Nanobody variants against an Enterococcus PTS EIIA type-2 domain-containing protein

The surface this nanobody covers on its target, an Enterococcus PTS EIIA type-2 domain-containing protein, spans strands, helices and loops, mixing hydrophobic side chains with polar and acidic ones.

Target: MAQAKIISIGEMVATTTENILILFGKKATSVLKDYAVIQEFINEEAKIVPGMELKFGDQVYHVEKVGNAVEHNMHELSHVNISFNPIDEDKMISSMIYVKPYVFPKLSEGMMITYEE

Starting binder: EVQLVESGGGLVKPGGSLRLSCAASGFTFSIYVMAWFRQAPGKEREFVSAIGTVGTHIYADSVKGRFTISRDNAKNSLYLQMNSLRAEDTAVYYCAATEDLASLQPGDKDFDYWGQGTLVTVSS

Here is the predicted structure of the unmutated complex.
Amino acid sequence: MAQAKIISIGEMVATTTENILILFGKKATSVLKDYAVIQEFINEEAKIVPGMELKFGDQVYHVEKVGNAVEHNMHELSHVNISFNPIDEDKMISSMIYVKPYVFPKLSEGMMITYEE
Amino acid sequence: EVQLVESGGGLVKPGGSLRLSCAASGFTFSIYVMAWFRQAPGKEREFVSAIGTVGTHIYADSVKGRFTISRDNAKNSLYLQMNSLRAEDTAVYYCAATEDLASLQPGDKDFDYWGQGTLVTVSS
């Protein structure tokens, strides 16, 4: 089980209409910080696999699919893109995970993100 | 053989507008993050704007509100609408492609493909 704390929420995150959340670590550039939620892991790095439970505070999601770039990005940058949309198998994105339910989470600074196997 | 070919550059007066285009071939355009960079004489290349595969639009602070990035996946084309142009916008503008927004981080991931550039000159 890996846990990360939300350090900051970029001002453009709340204006998304695409139900996609961008997470990055603290080293994200100022440009990316405007569009991303900054997470800081308090313990081990997350490894994301299909069927895994993902929580934003008490909000529970399940991972349906994992793009093939996610492991590298999480390890190097604490970076993942999360789609809260139905999967289009023909247009899968390598840096994306796809989760259910298809509802964008409520987010706040200090909230814990839990990556639970 | 991947190709990114920019067009639409030219000479324009301050306050004017230009629309840049980038025609892409040799890769699956719809699953790439597309971006514009620019390089002024004597300066390092700098990020201008990026557009994700599913609608995320990212802008450098210096161009927010003036530039609009867009894409047309059916035409394998990327666009940059540049309004309210200023002298400091004078540069060679480059189209670039990557599989991942992580390429916007300084470090060990660069964009996969680059165009040869189109010159924009903003001058009285």
């Amino acid at each position: 089980m890996a846990q990360a704390k939300i350090i900051s929420i970029g001002e453009m995150v709340a204006t998304t209409t695409e139900n996609i959340l961008i997470l990055f670590g603290k080293k994200a550039t100022s440009v990316l910080k405007d569009y991303a939620v900054i997470q800081e892991f308090i313990n081990e790095e997350a490894k994301i696999v299909p069927g895994m439970e993902l929580k934003f505070g008490d909000q529970v999601y399940h991972v349906e699919k994992v793009g093939n770039a996610v492991e590298h990005n999480m390890h190097e940058l604490s970076h993942v893109n999360i789609s809260f949309n139905p999967i289009d198998e023909d247009k899968m994105i390598s840096s994306m995970i796809y989760v259910k339910p298809y509802v964008f989470p409520k987010l706040s600074e200090g909230m814990m993100i839990t990556y639970e196997e | 053989e991947v190709q990114l070919v920019e067009s639409g550059g030219g000479l324009v007066k301050p306050g004017g507008s230009l629309r840049l285009s980038c025609a892409a071939s040799g890769f699956t355009f719809s699953i790439y993050v597309m971006a514009w960079f620019r390089q002024a004489p004597g300066k390092e290349r700098e990020f201008v704007s990026a557009i994700g595969t599913v609608g995320t639009h990212i802008y450098a602070d210096s161009v927010k509100g003036r530039f609009t990035i867009s894409r047309d996946n059916a035409k394998n084309s990327l666009y940059l609408q540049m309004n309210s142009l200023r002298a400091e916008d004078t540069a060679v503008y480059y189209c670039a492609a990557t599989e991942d927004l992580a390429s916007l981080q300084p470090g060990d991931k660069d964009f996969d493909y680059w165009g040869q550039g189109t010159l924009v000159t903003v001058s009285s």

All structures and binding outcomes here are computed, not measured. Numbering runs sequentially along each chain, without an antibody scheme. The starting binder is the first running best.

K109N replaces a CDR3 lysine that hydrogen-bonds to target Asn73. How does this candidate stack up against the running best?

Prediction: Ahead of it, so the edit stays. Asn109 makes no steady contact, but binder Asp100 trades target Asn73 for His79 and Asn81, among other shifts. The benefit may be indirect.

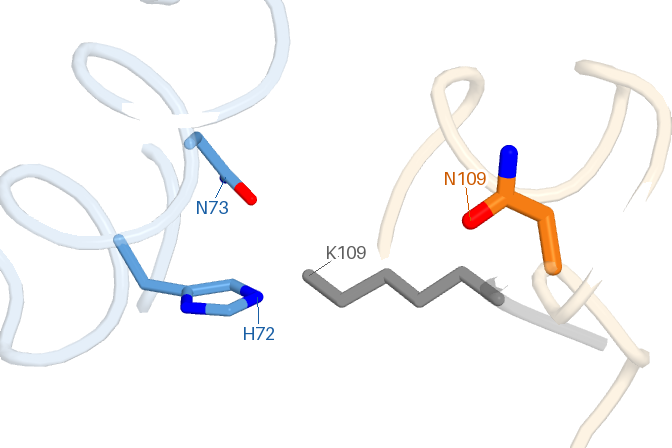
K109N near target His72 and Asn73, with the old side chain gray, the new one orange and target residues blue. In every panel, a dashed line is a polar contact in that particular model; the discussion ignores those that don't recur across predictions.

A102I enlarges a CDR3 alanine resting against target Phe24. Where should it rank?

Prediction: Far below the running best, with no reliable binding pose. Branched isoleucine probably needs more room than this spot offers.

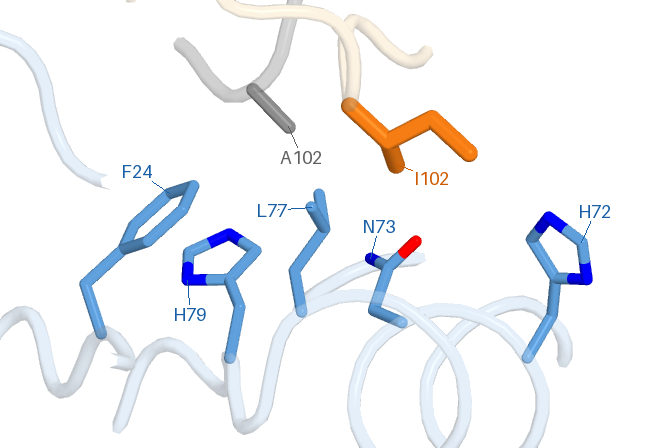
A102I near target Phe24, Leu77 and His79.

S30P changes a CDR1 serine that grazes target Lys91. Does it weaken predicted binding?

Prediction: Yes, greatly, and the binder cannot be placed with confidence. Proline restricts the backbone and may distort the loop.

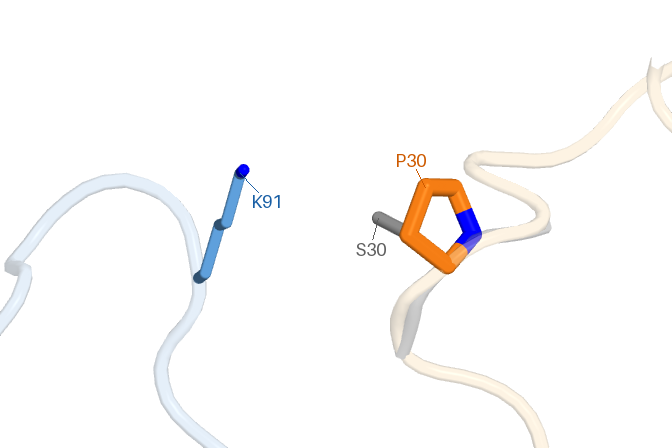
S30P, overlaid on the earlier pose, near target Lys91.

T56R replaces a CDR2 threonine that brushes target Tyr35. Which should bind more tightly, the candidate or the running best?

Prediction: The running best, by far. The candidate's pose is uncertain, so contacts cannot explain the loss.

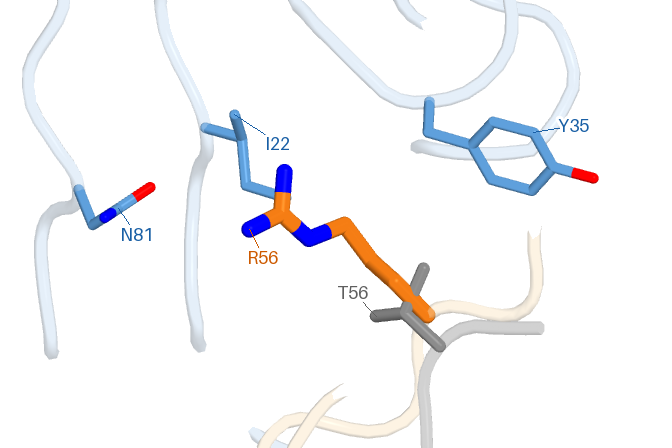
T56R, overlaid on the earlier pose, near target Ile22, Tyr35 and Asn81.

I58L, Y59V and D100Y come together. In CDR2, Ile58 lies against target Tyr35, and Tyr59 skims target Val31 and Tyr35. In CDR3, Asp100 hydrogen-bonds to target His79, Asn81 and Ser95. Is this candidate predicted to bind better?

Prediction: No, far worse, with no dependable pose. Losing aspartate's hydrogen bonds is a plausible cause, but the three effects cannot be separated.

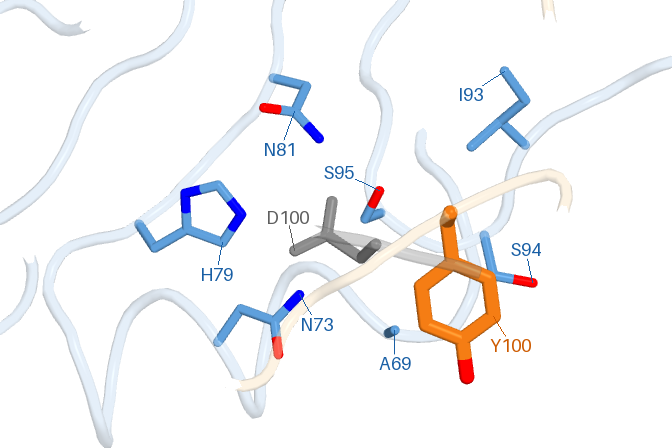
D100Y near target His79, Asn81 and Ser95.

T53Q lengthens a CDR2 residue that contacts target Ile93. Briefly, what happens to binding?

Prediction: It improves greatly, and the edit is kept. Gln53 still meets Ile93, while binder Tyr59 regains a backbone hydrogen bond to target Tyr35 and binder Gln105 reaches target Phe24. Other hydrogen bonds disappear, but glutamine may let the interface settle more favorably overall.

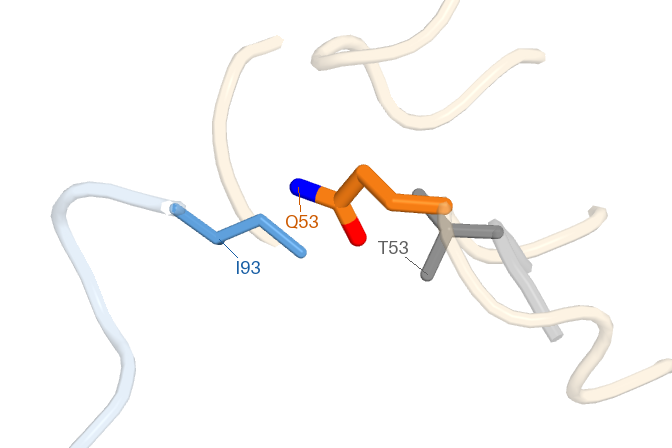
T53Q beside target Ile93.

P106K replaces a CDR3 proline resting on target Thr29. How does it compare with the running best?

Prediction: It comes out ahead and is carried forward. Lys106 leans on target Leu77, binder Leu101 regains target Ile22, and binder Asp100 swaps target His79 and Asn81 for Asn73. Removing proline may free the loop to adjust.

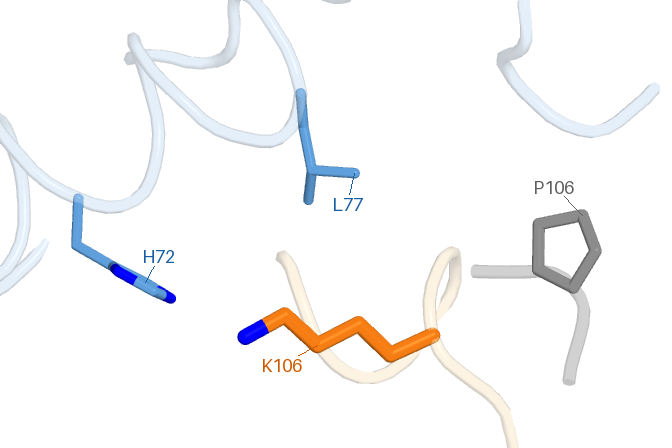
P106K near target His72 and Leu77, with the old binder overlaid on the new pose.

G55R, E99Y and L104Y are combined. Gly55 in CDR2 and Glu99 in CDR3 lightly touch target Glu18 and Ser94, respectively, while Leu104 in CDR3 sits against target Leu32. Where should this candidate rank?

Prediction: Far below the running best, without a trustworthy pose. Every edit adds bulk, so crowding is possible, though none can be singled out.

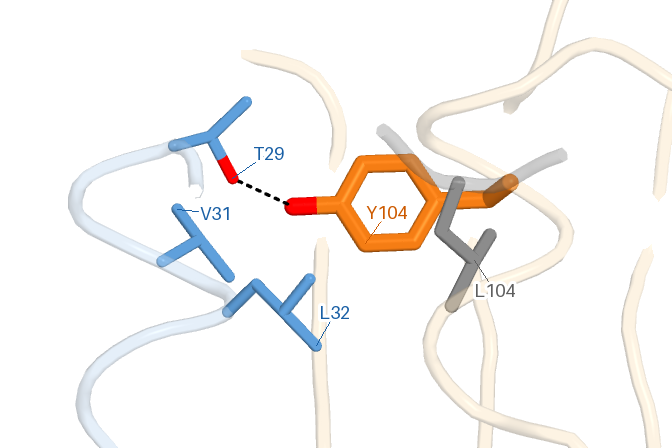
L104Y near target Thr29, Val31 and Leu32.

T56R returns, now in a binder whose Thr56 grazes target Ile22 and Ile20. Does it weaken predicted binding?

Prediction: No, binding is about unchanged, and Thr56 stays. Arg56 forms a salt bridge with target Glu18, hydrogen-bonds to the target's Met12 backbone and contacts its Tyr35. The cost of immobilizing and desolvating arginine may cancel these gains. Its effect apparently depends on the surrounding sequence.

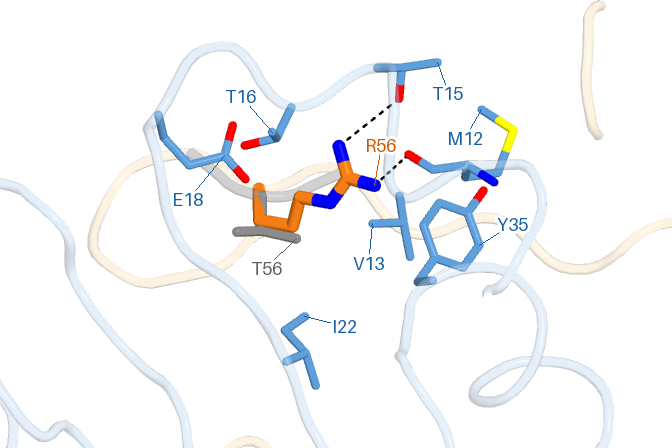
T56R near target Met12, Glu18 and Tyr35.

Q53E puts a charge on the CDR2 residue touching target Ile93. Which version should bind more tightly?

Prediction: The running best, with glutamine. Glu53 keeps the contact, but a carboxylate is probably less comfortable than a neutral amide beside a hydrophobic side chain.

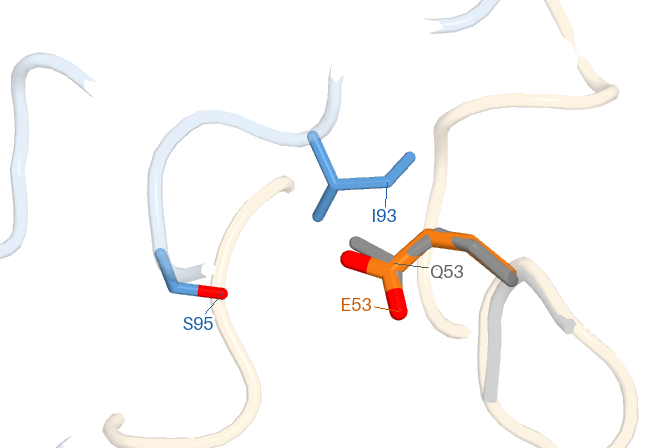
Q53E near target Ile93 and Ser95.

L104V shortens the CDR3 leucine that meets target Leu32. Is this the better predicted binder?

Prediction: No, it is worse. Val104 still touches Leu32, and binder Gln105 joins it there, but leucine's longer reach may give a snugger fit.

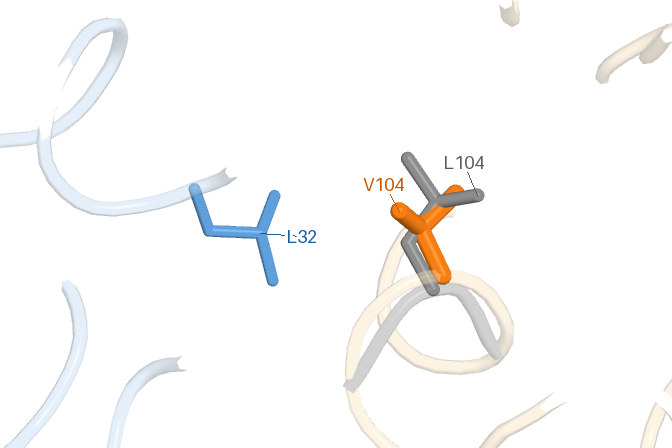
L104V beside target Leu32.

T56E, H57A and L101V arrive together. In CDR2, Thr56 brushes target Ile20 and Ile22, and His57 grazes target Tyr35. In CDR3, Leu101 rests on target Ile22. What is the effect on binding?

Prediction: It improves, and all three edits stay. Glu56 contacts target Glu18 despite their like charges, Ala57 remains peripheral, and Val101 nestles among target Ile22, Phe24 and Leu32. Binder Asp100 also returns from target Asn73 to His79. Valine's broader hydrophobic contact may help, but its contribution is not isolated.

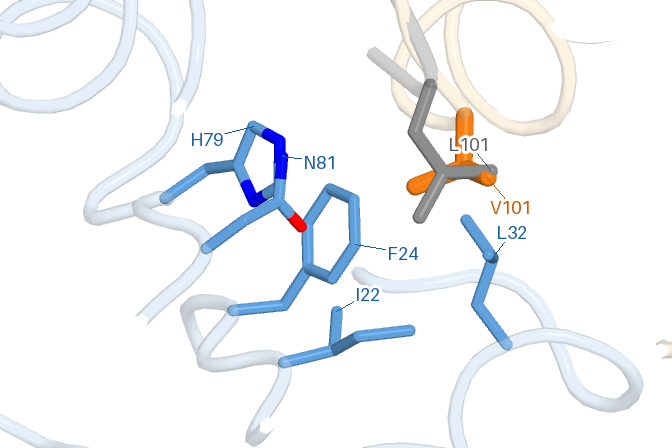
L101V near target Ile22, Phe24 and Leu32.

D100S replaces the CDR3 aspartate that hydrogen-bonds to target His79, Asn81 and Ser95. How does it stack up against the running best?

Prediction: Behind it. Ser100 only skims those partners, probably lacking the reach and the carboxylate needed to link them.

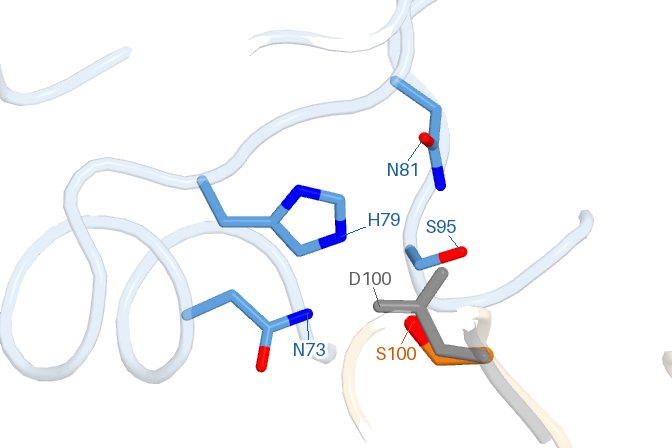
D100S near target Asn73, His79, Asn81 and Ser95.

Q105W changes a CDR3 glutamine that hydrogen-bonds to the target's Lys27 backbone and lies against its Ala28 and Thr29. How should this candidate rank?

Prediction: Far below the running best. Trp105 merely grazes target Leu77 and the pose shifts, separating binder Lys64 from target Glu11 and binder Val101 from target Phe24. The bulky ring seems unable to reproduce glutamine's fit against the target loop.

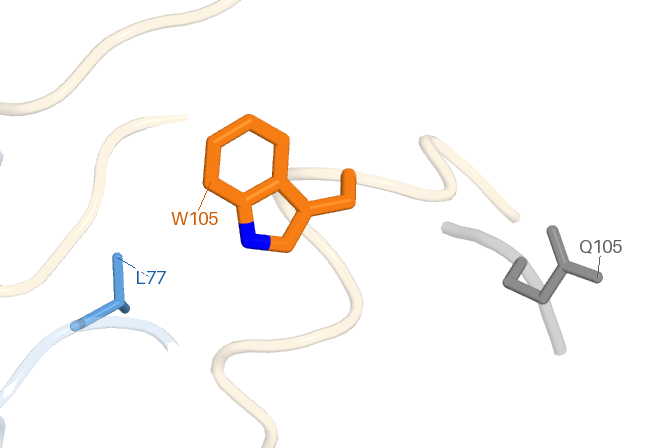
Q105W near target Leu77, with the old binder overlaid on the new pose.

E56R, E99L and Q105Y are combined. Binder Glu56 contacts target Glu18, binder Glu99 brushes target Ser94 and Ser95, and binder Gln105 holds the target loop from Lys27 to Thr29. Do these edits weaken predicted binding?

Prediction: Yes, greatly, and no convincing pose emerges. Losing Gln105 is a reasonable suspect given Q105W, although the other edits may contribute.

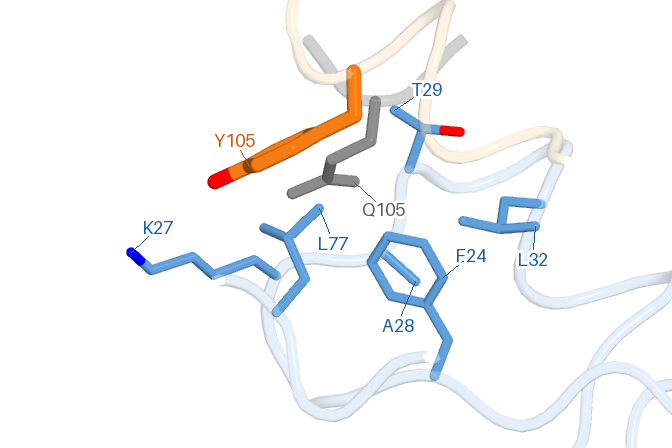
Q105Y near target Lys27, Ala28 and Thr29.

The best design overall carries T53Q, T56E, H57A, L101V, P106K and K109N. It has a confidently modelled interface and is predicted to bind far better than the start.

Final binder: EVQLVESGGGLVKPGGSLRLSCAASGFTFSIYVMAWFRQAPGKEREFVSAIGQVGEAIYADSVKGRFTISRDNAKNSLYLQMNSLRAEDTAVYYCAATEDVASLQKGDNDFDYWGQGTLVTVSS

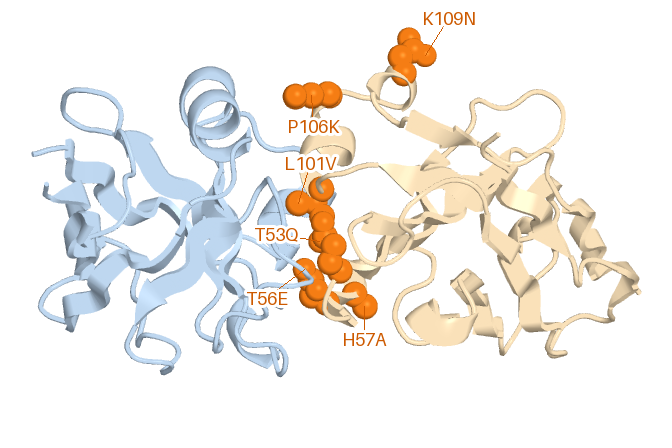
The final complex, with the target pale blue, the binder pale orange and side chains that differ from the start as orange spheres.

The predictions favor closely sized hydrophobic side chains in CDR3: Val101, Ala102 and Leu104 cover target Ile22, Phe24 and Leu32. Alongside them, they favor Asp100 for hydrogen bonds to target His79, Asn81 and Ser95, and Gln105 for the target's Lys27 backbone. In CDR2, neutral Gln53 is preferred against target Ile93. Binder Ile58 and Tyr59 engage target Tyr35, while framework Phe47 meets target Val31 and framework Lys64 pairs with target Glu11 and Asp34, though none of these is tested alone.

The predictions disfavor bulk at binder position 102, a large aromatic at 105, shorter side chains at 100 or 104, negative charge at 53 and proline at 30. As Arg56 shows, extra contacts alone need not improve predicted binding.